Scientist: A lone tyrosine stands among the greasy side chains and arginines of the site on our target, an SRPBCC family protein from Hyphomonadaceae.

The target sequence is MTQQAPLLLTRLTGTVARPIESVFDFVSDHENYQRWYPGVESVTALDDSPPGAIGKAYVEIIRMPGGRLQEIRIETVRSERPVLFVTEGDYAPLLPQMSFELAAAGPDETQITWTFRSRLASPIRRLMARLLFRPILKRQAVVAMANLTRCLEQAAG

The starting binder, a 65-residue minibinder, is GPSIDEAFAIFFELDDDDDDDDRRDSPRDRRRMREFLRVAEENDFEIDDETVELARELGFDPPWD

Predicted structure:
């Protein structure tokens, strides 16, 4: 009865001119995140599990607004190649969950839905996250999707 | 800017909380929320109607109009 759906912070859909398996393999290799998401300084694997493996952990260093660097442990919690990849972070004020949902939109074209949620349970903390992070993440998602598209289309070369 | 830095400062104090039970609303969190709303009003944060309604359900008077 007390389980709540994670709080939706942002969702954005875009299309890239690449086959779905190539898109999945790029986004599920979470070290690539530093190449396309604005403000991510580095993402480093903490174990030798292959990319996309459930349980694979990373340390992410992200630049917050105002210039502060934050270290977050990230873990892969769902991975259903080539259509779904989900990670969760241990950043206590937010408890982030990030997901990629992929669908083939043509022979060499993939629709990407990128969704960012919070696993916070406290109604007050969910309200703060909504107030603070929704506008920030909405703006970042537009830039991130453009960068991701560019990375995916360049990587084929 | 400076307004977003203040909001983040309030939010980051949650990380210093020794209480691991995220599911409970605490007097400390209520005080932090009131301070956050003051900062939001002083800096003209855009807040949608759903968020205002949720704040009222939780017992806060958001400063907007």
């Amino acid at each position: 009865m007390t389980q709540q759906a994670p709080l939706l912070l942002t969702r954005l859909t875009g299309t890239v001119a690449r086959p779905i398996e190539s898109v999945f393999d790029f986004v599920s290799d979470h070290e690539n995140y530093q190449r396309w998401y604005p403000g991510v300084e580095s993402v480093t694997a903490l174990d030798d599990s292959p990319p996309g493996a459930i349980g694979k952990a990373y340390v992410e260093i992200i630049r917050m607004p105002g210039g502060r660097l934050q270290e977050i442990r990230i873990e892969t919690v769902r991975s259903e190649r080539p259509v779904l990849f989900v990670t969760e972070g241990d950043y206590a004020p937010l408890l982030p969950q990030m997901s990629f949902e992929l669908a083939a939109a043509g022979p060499d074209e993939t629709q990407i839905t990128w969704t960012f949620r919070s696993r916070l349970a406290s109604p007050i903390r969910r309200l703060m996250a909504r107030l603070l992070f929704r506008p920030i993440l909405k703006r970042q998602a537009v830039v991130a999707m453009a960068n991701l598209t560019r990375c995916l289309e360049q990587a084929a070369g | 800017g400076p307004s977003i830095d203040e909001a983040f400062a309030i939010f980051f104090e949650l990380d210093d909380d020794d209480d691991d039970d995220d599911r409970r609303d605490s007097p400390r969190d209520r005080r932090r929320m009131r301070e956050f709303l003051r900062v939001a009003e002083e800096n003209d944060f855009e807040i949608d109607d759903e968020t205002v309604e949720l704040a009222r359900e939780l017992g806060f008077d958001p400063p907007w109009d």

Colleague: That tyrosine is Y91. Nearby, the target's helical stretch from P123 to R139 offers hydrophobic residues to the binder's three helices. All structures and binding effects here are computed, not measured.

Scientist: Does R23->E, in the binder's first loop, improve binding?

Colleague: No, it's predicted to be roughly neutral. Either side chain only grazes the target's S122, so reversing the charge has little to act on. The starting design remains the current lead.

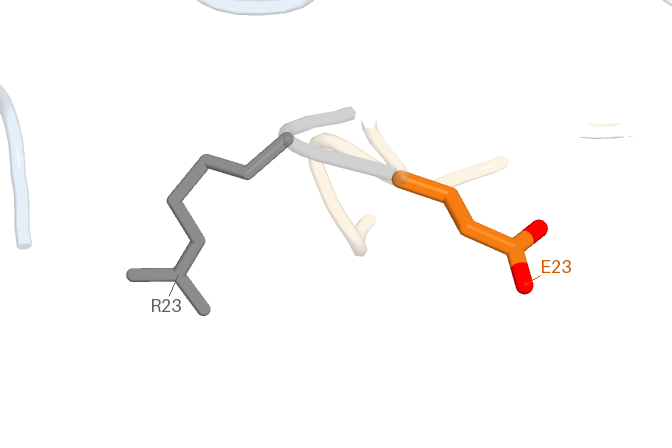
R23->E, with the old binder laid onto the new pose and no target residue near enough to draw; close-ups show old side chains gray, new ones orange and target residues blue. Here and below, any dashes link polar atoms that lie close in one sampled model; the text follows the consensus of the predictions, so the two can differ.

Scientist: How does the F12->E candidate compare with the current lead in affinity?

Colleague: It outperforms it in the predictions and takes its place. F12, in helix 1, lies against the target's M64, R68 and Y91. Glutamate gives up M64 but forms a salt bridge with R68, hydrogen-bonds to Y91, and packs against Y91 and P93. This corner seems to prefer a polar partner to a plain aromatic ring.

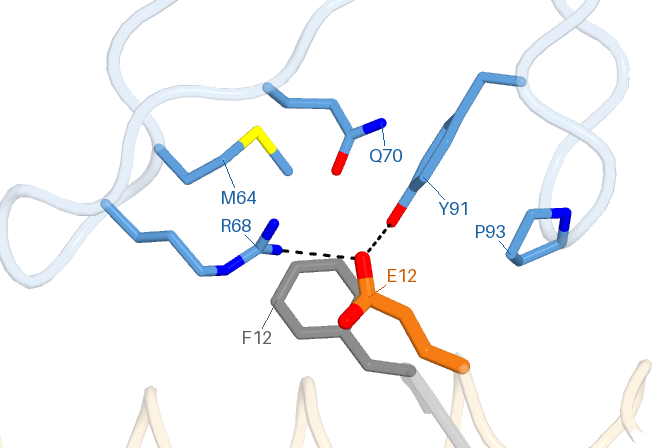
F12->E with the target's M64, R68, Q70, Y91 and P93.

Scientist: Do D5->V and D25->P together push affinity up or down?

Colleague: Up, by prediction, and both carry forward. In helix 1, D5 only skims the target's P65 and G66, whereas valine settles against P65, a natural nonpolar pairing. Proline at loop position 25 has less contact with the target's I124 than aspartate does, though it may stiffen the loop. The binder's F11 also gains packing and a backbone hydrogen bond with the target's R125, while D29 loses its salt bridge there. Neither replacement can take the credit alone.

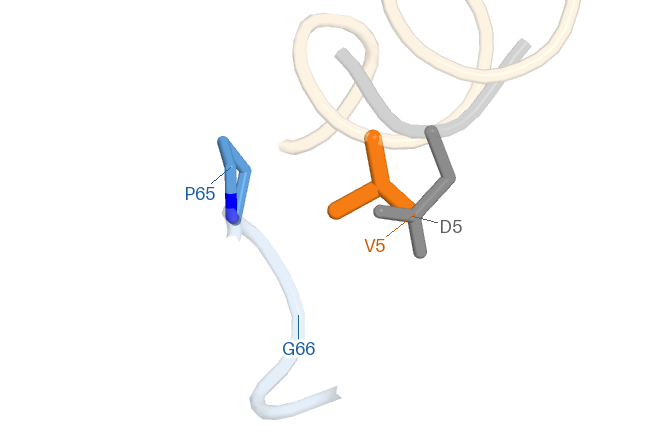
D5->V with the target's P65 and G66.

Scientist: Does the F36->Q candidate hold the target more tightly?

Colleague: Seemingly not; its modelled grip loosens. F36, in helix 2, rests on the target's M128 and L131, and glutamine keeps only M128. A polar amide is probably a poor substitute for a ring on such an oily surface.

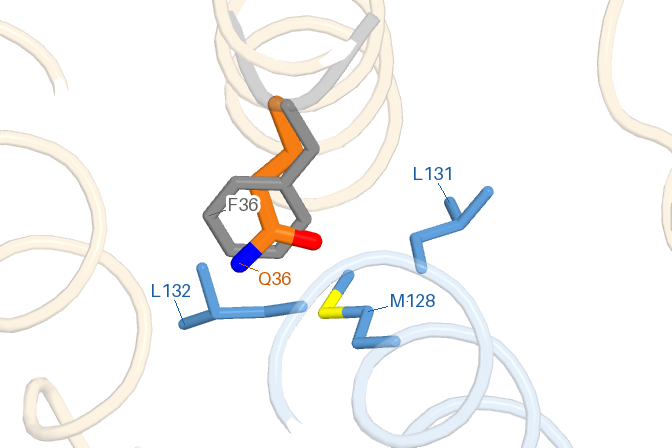
F36->Q with the target's M128, L131 and L132.

Scientist: Would E12->Q hurt how the binder sticks?

Colleague: Yes, it's predicted to hurt. Glutamine keeps the hydrogen bond to the target's Y91 and the contact with P93, but loses the R68 salt bridge and the packing on Y91. The two side chains are nearly the same shape, which suggests that the negative charge matters.

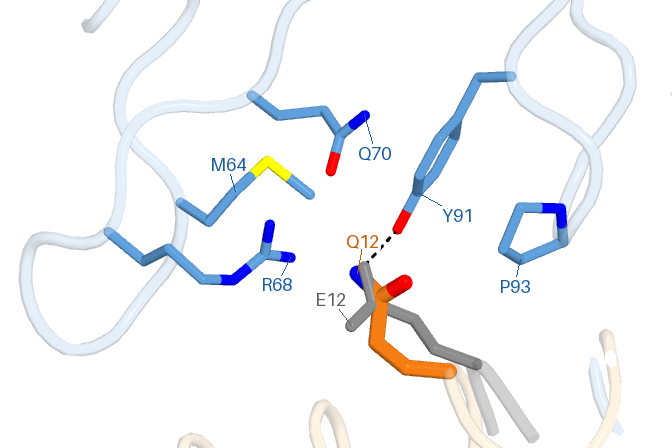
E12->Q with the target's M64, R68, Q70, Y91 and P93.

Scientist: Does D22->S, in the first loop, improve binding?

Colleague: No, predicted binding gets worse. Neither residue has a lasting contact with the target, so there is no direct explanation. Elsewhere, the binder's F11 loses its hold on the target's R125, and L14 moves against R125 and M128, perhaps because the loop rearranges.

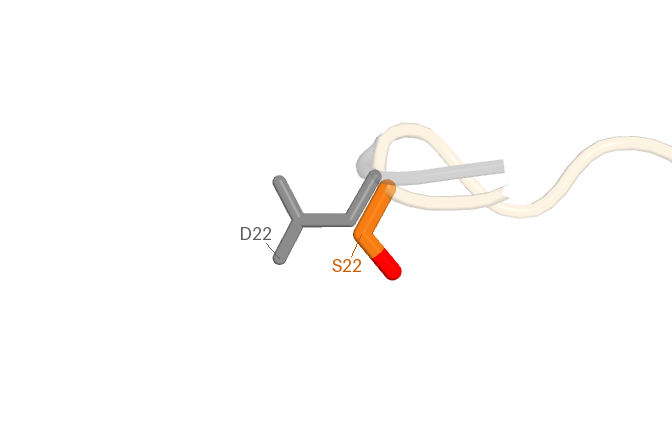
D22->S, with no target residue near enough to draw.

Scientist: Where does the E50->R candidate stand against the current lead?

Colleague: Its predicted affinity falls short. E50, in helix 3, makes a salt bridge with the target's R130. Arginine puts like charges together and hardly meets R130. The binder's D48 takes over the salt bridge and T51 adds a hydrogen bond, but evidently that isn't enough.

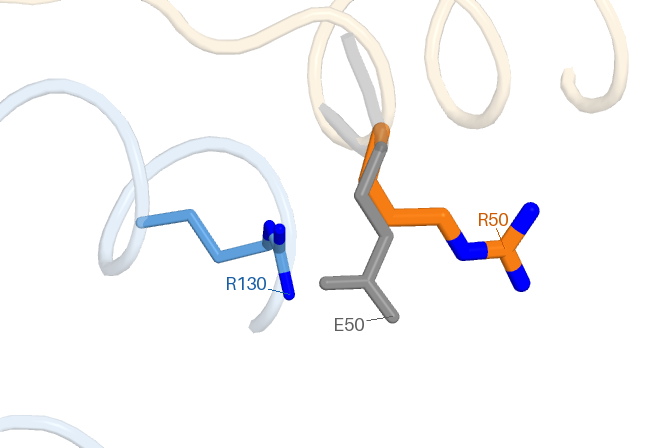
E50->R with the target's R130.

Scientist: Which way do D19->G and R24->E, made together, move affinity?

Colleague: Down, in the model. Both sit in the first loop. Glycine brushes the target's S122, where D19 has no steady partner, and glutamate loses R24's faint contact with the target's I124. Such small changes explain little, and the blame can't be divided.

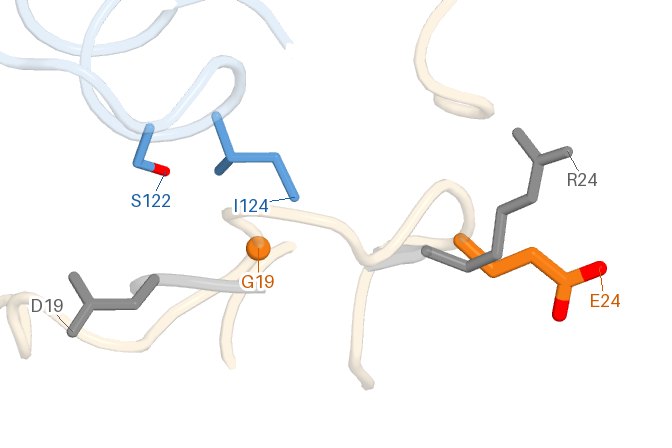
D19->G and R24->E with the target's S122 and I124, the old binder laid onto the new pose.

Scientist: Does R24->L alone give a tighter hold?

Colleague: Seemingly not; the computed hold is weaker. Leucine might look suited to the target's I124, but it finds no steady contact at all. Both candidates that remove R24 fare worse, so the arginine may help shape this very acidic loop.

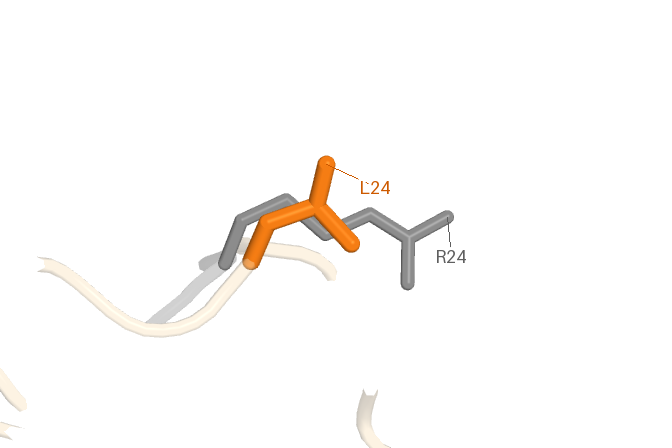
R24->L, with no target residue near enough to draw.

Scientist: Would A7->I, in helix 1, hurt binding?

Colleague: Yes, it's expected to. Alanine already touches the target's L132, and isoleucine reaches nothing more. The contacts don't show the cause, but a branched side chain may crowd the spot or suit the helix less well.

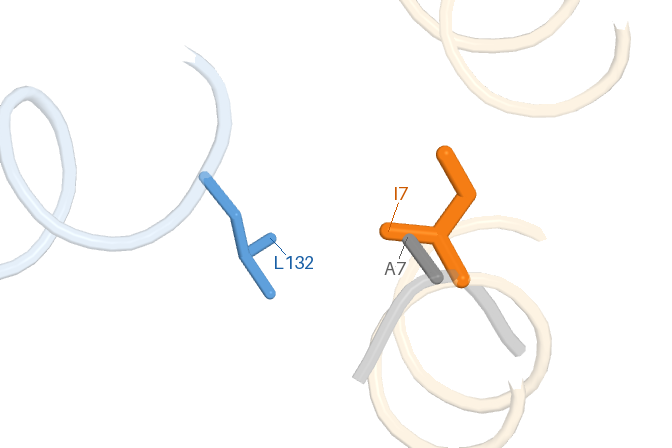
A7->I with the target's L132.

Scientist: Do A7->L and F36->Y together improve binding?

Colleague: No, they make predicted binding worse. Leucine likewise reaches only the target's L132. Tyrosine keeps L131 and hydrogen-bonds to its backbone, but lets go of M128, while the binder's F11 loses the target's R125 and A129. The result fits a preference for a small residue at 7 and a nonpolar ring at 36, though it isolates neither.

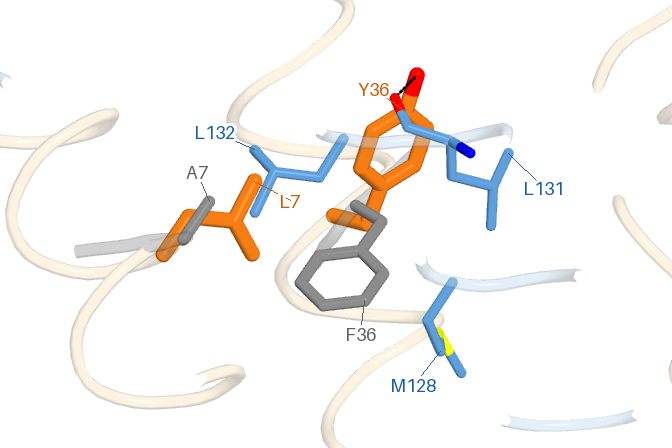
F36->Y and A7->L with the target's M128, L131 and L132.

Scientist: How does D29->E compare with the current lead?

Colleague: It comes out behind in predicted affinity. D29, in helix 2, packs against the target's I124, while the longer glutamate only skims I124 and M128. The charge is unchanged, so the fit of the shorter side chain may be what counts.

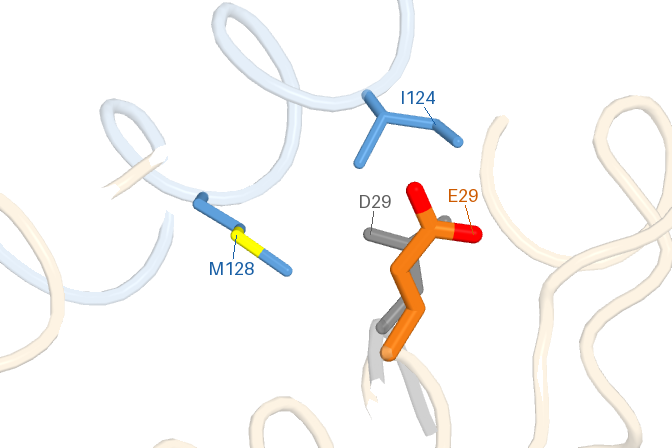
D29->E with the target's I124 and M128.

Scientist: Does L54->I, in helix 3, send affinity up or down?

Colleague: Neither direction, the model suggests, so the current lead stays. Leucine touches the target's L127 and R130, and isoleucine keeps only R130. The binder's D16 gains a salt bridge with the target's R125, which may compensate. F11 loses R125 here too, so that loss, common among the weaker candidates, can't by itself explain them.

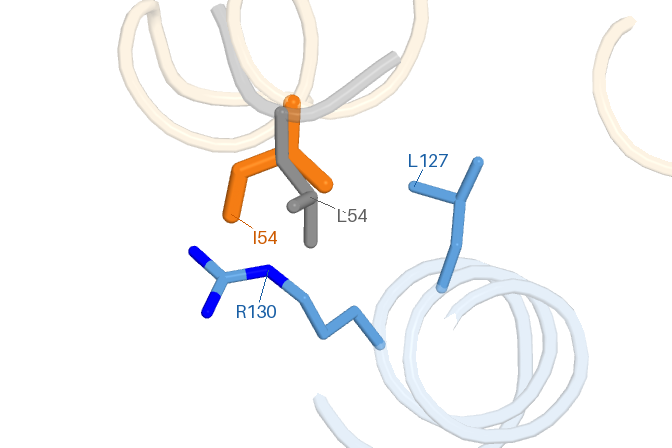
L54->I with the target's L127 and R130.

Scientist: Does the D29->M candidate grip more tightly?

Colleague: Seemingly not; its predicted grip loosens a great deal. Methionine still packs against the target's I124, but the binder's A7 leaves L132 and F11 leaves R125. That hardly accounts for so large a drop. With glutamate also failing, I infer that the position wants a short side chain, and perhaps its charge as well.

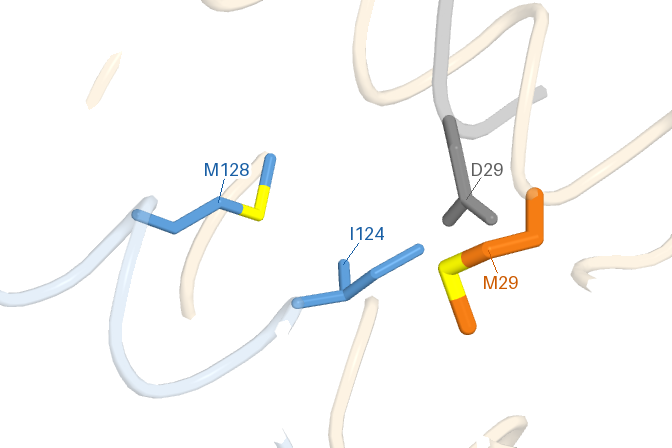
D29->M with the target's I124 and M128.

Scientist: Would E50->F hurt how it sticks?

Colleague: Yes, the prediction is that it hurts. The ring packs against the target's L7 and R130 but cannot form a salt bridge. The binder's D48 again steps in, while F8 loses the target's I136. As with arginine, removing this acid seems to cost more than the new contacts return.

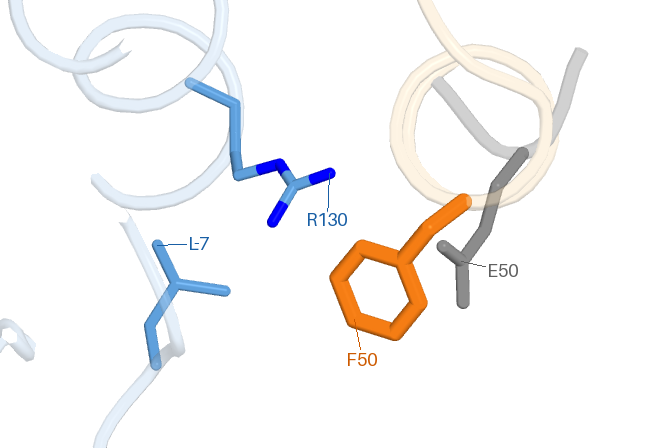
E50->F with the target's L7 and R130.

Scientist: Does R30->Y, in helix 2, improve binding?

Colleague: Yes, by prediction, and it becomes the current lead. Neither side chain has a steady target contact, so the effect is presumably indirect. The binder's I4 shifts from the target's P65 to I136, F11 gains L94 and F36 gains L132, while F11's packing on R125 and M33's on M128 are lost. Tyrosine may alter how the helices sit together, but the contacts don't settle that.

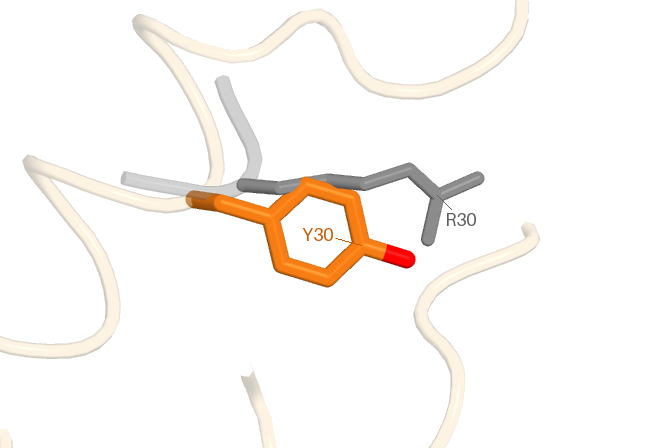
R30->Y, with no target residue near enough to draw.

Scientist: How does D15->G, in the first loop, measure up to the current lead?

Colleague: It falls far short in predicted affinity. D15 has no lasting target contact, and glycine only brushes the target's A92, P93 and R125. The binder's F8 loses I136, R23 loses I124, and F11 loses its hydrogen bond to R125. Glycine's flexibility may unsettle the loop just after helix 1, although that is an inference.

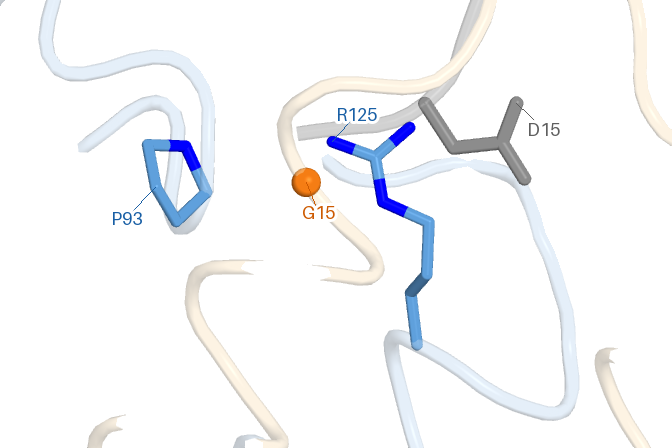
D15->G with the target's P93 and R125, the old binder laid onto the new pose.

Scientist: Which design comes out best overall?

Colleague: The one carrying D5->V, F12->E, D25->P and R30->Y. It is predicted to bind far better than the start, with a confidently modelled interface.

Its sequence is GPSIVEAFAIFEELDDDDDDDDRRPSPRDYRRMREFLRVAEENDFEIDDETVELARELGFDPPWD

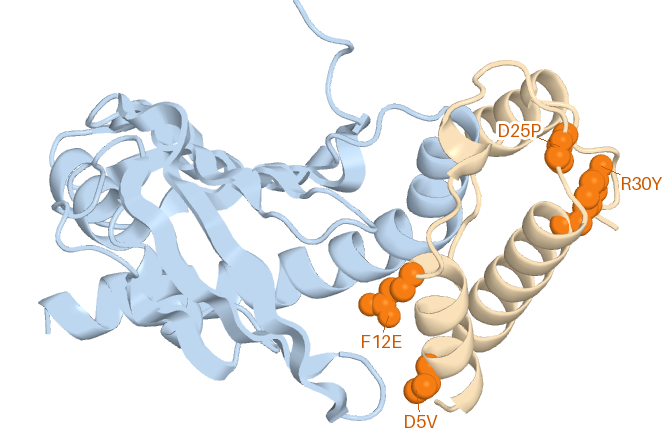
The whole final complex, with the target pale blue, the binder pale orange, and side chains that differ from the start as orange spheres.

Scientist: So what does this target want from a binder?

Colleague: The predictions favor a hydrophobic core with acids at its edges. The binder's F8 and F11 cover the target's L132 and F133, with F8 reaching M64, P65 and I136, and F11 reaching P93, L94 and M128. A nonpolar ring at binder position 36 suits the target's M128, L131 and L132, while the binder's L54, L58 and F60 cover L127 and its neighbours.

At the edges, they favor glutamate at binder position 12, facing the target's R68 and Y91, and acids near the target's R130. E50 is worth keeping, although D48 makes that salt bridge in the final model. Valine at 5 and proline at 25 are favored as a pair, and tyrosine at 30 seems to help indirectly.

They argue against bulk at binder position 7, longer side chains at 29, a polar amide at 36, and removing the charge at 12 or 50. They also discourage treating the first loop as free to change, since replacing D15, D22 or R24 weakens predicted binding despite their having little or no contact with the target.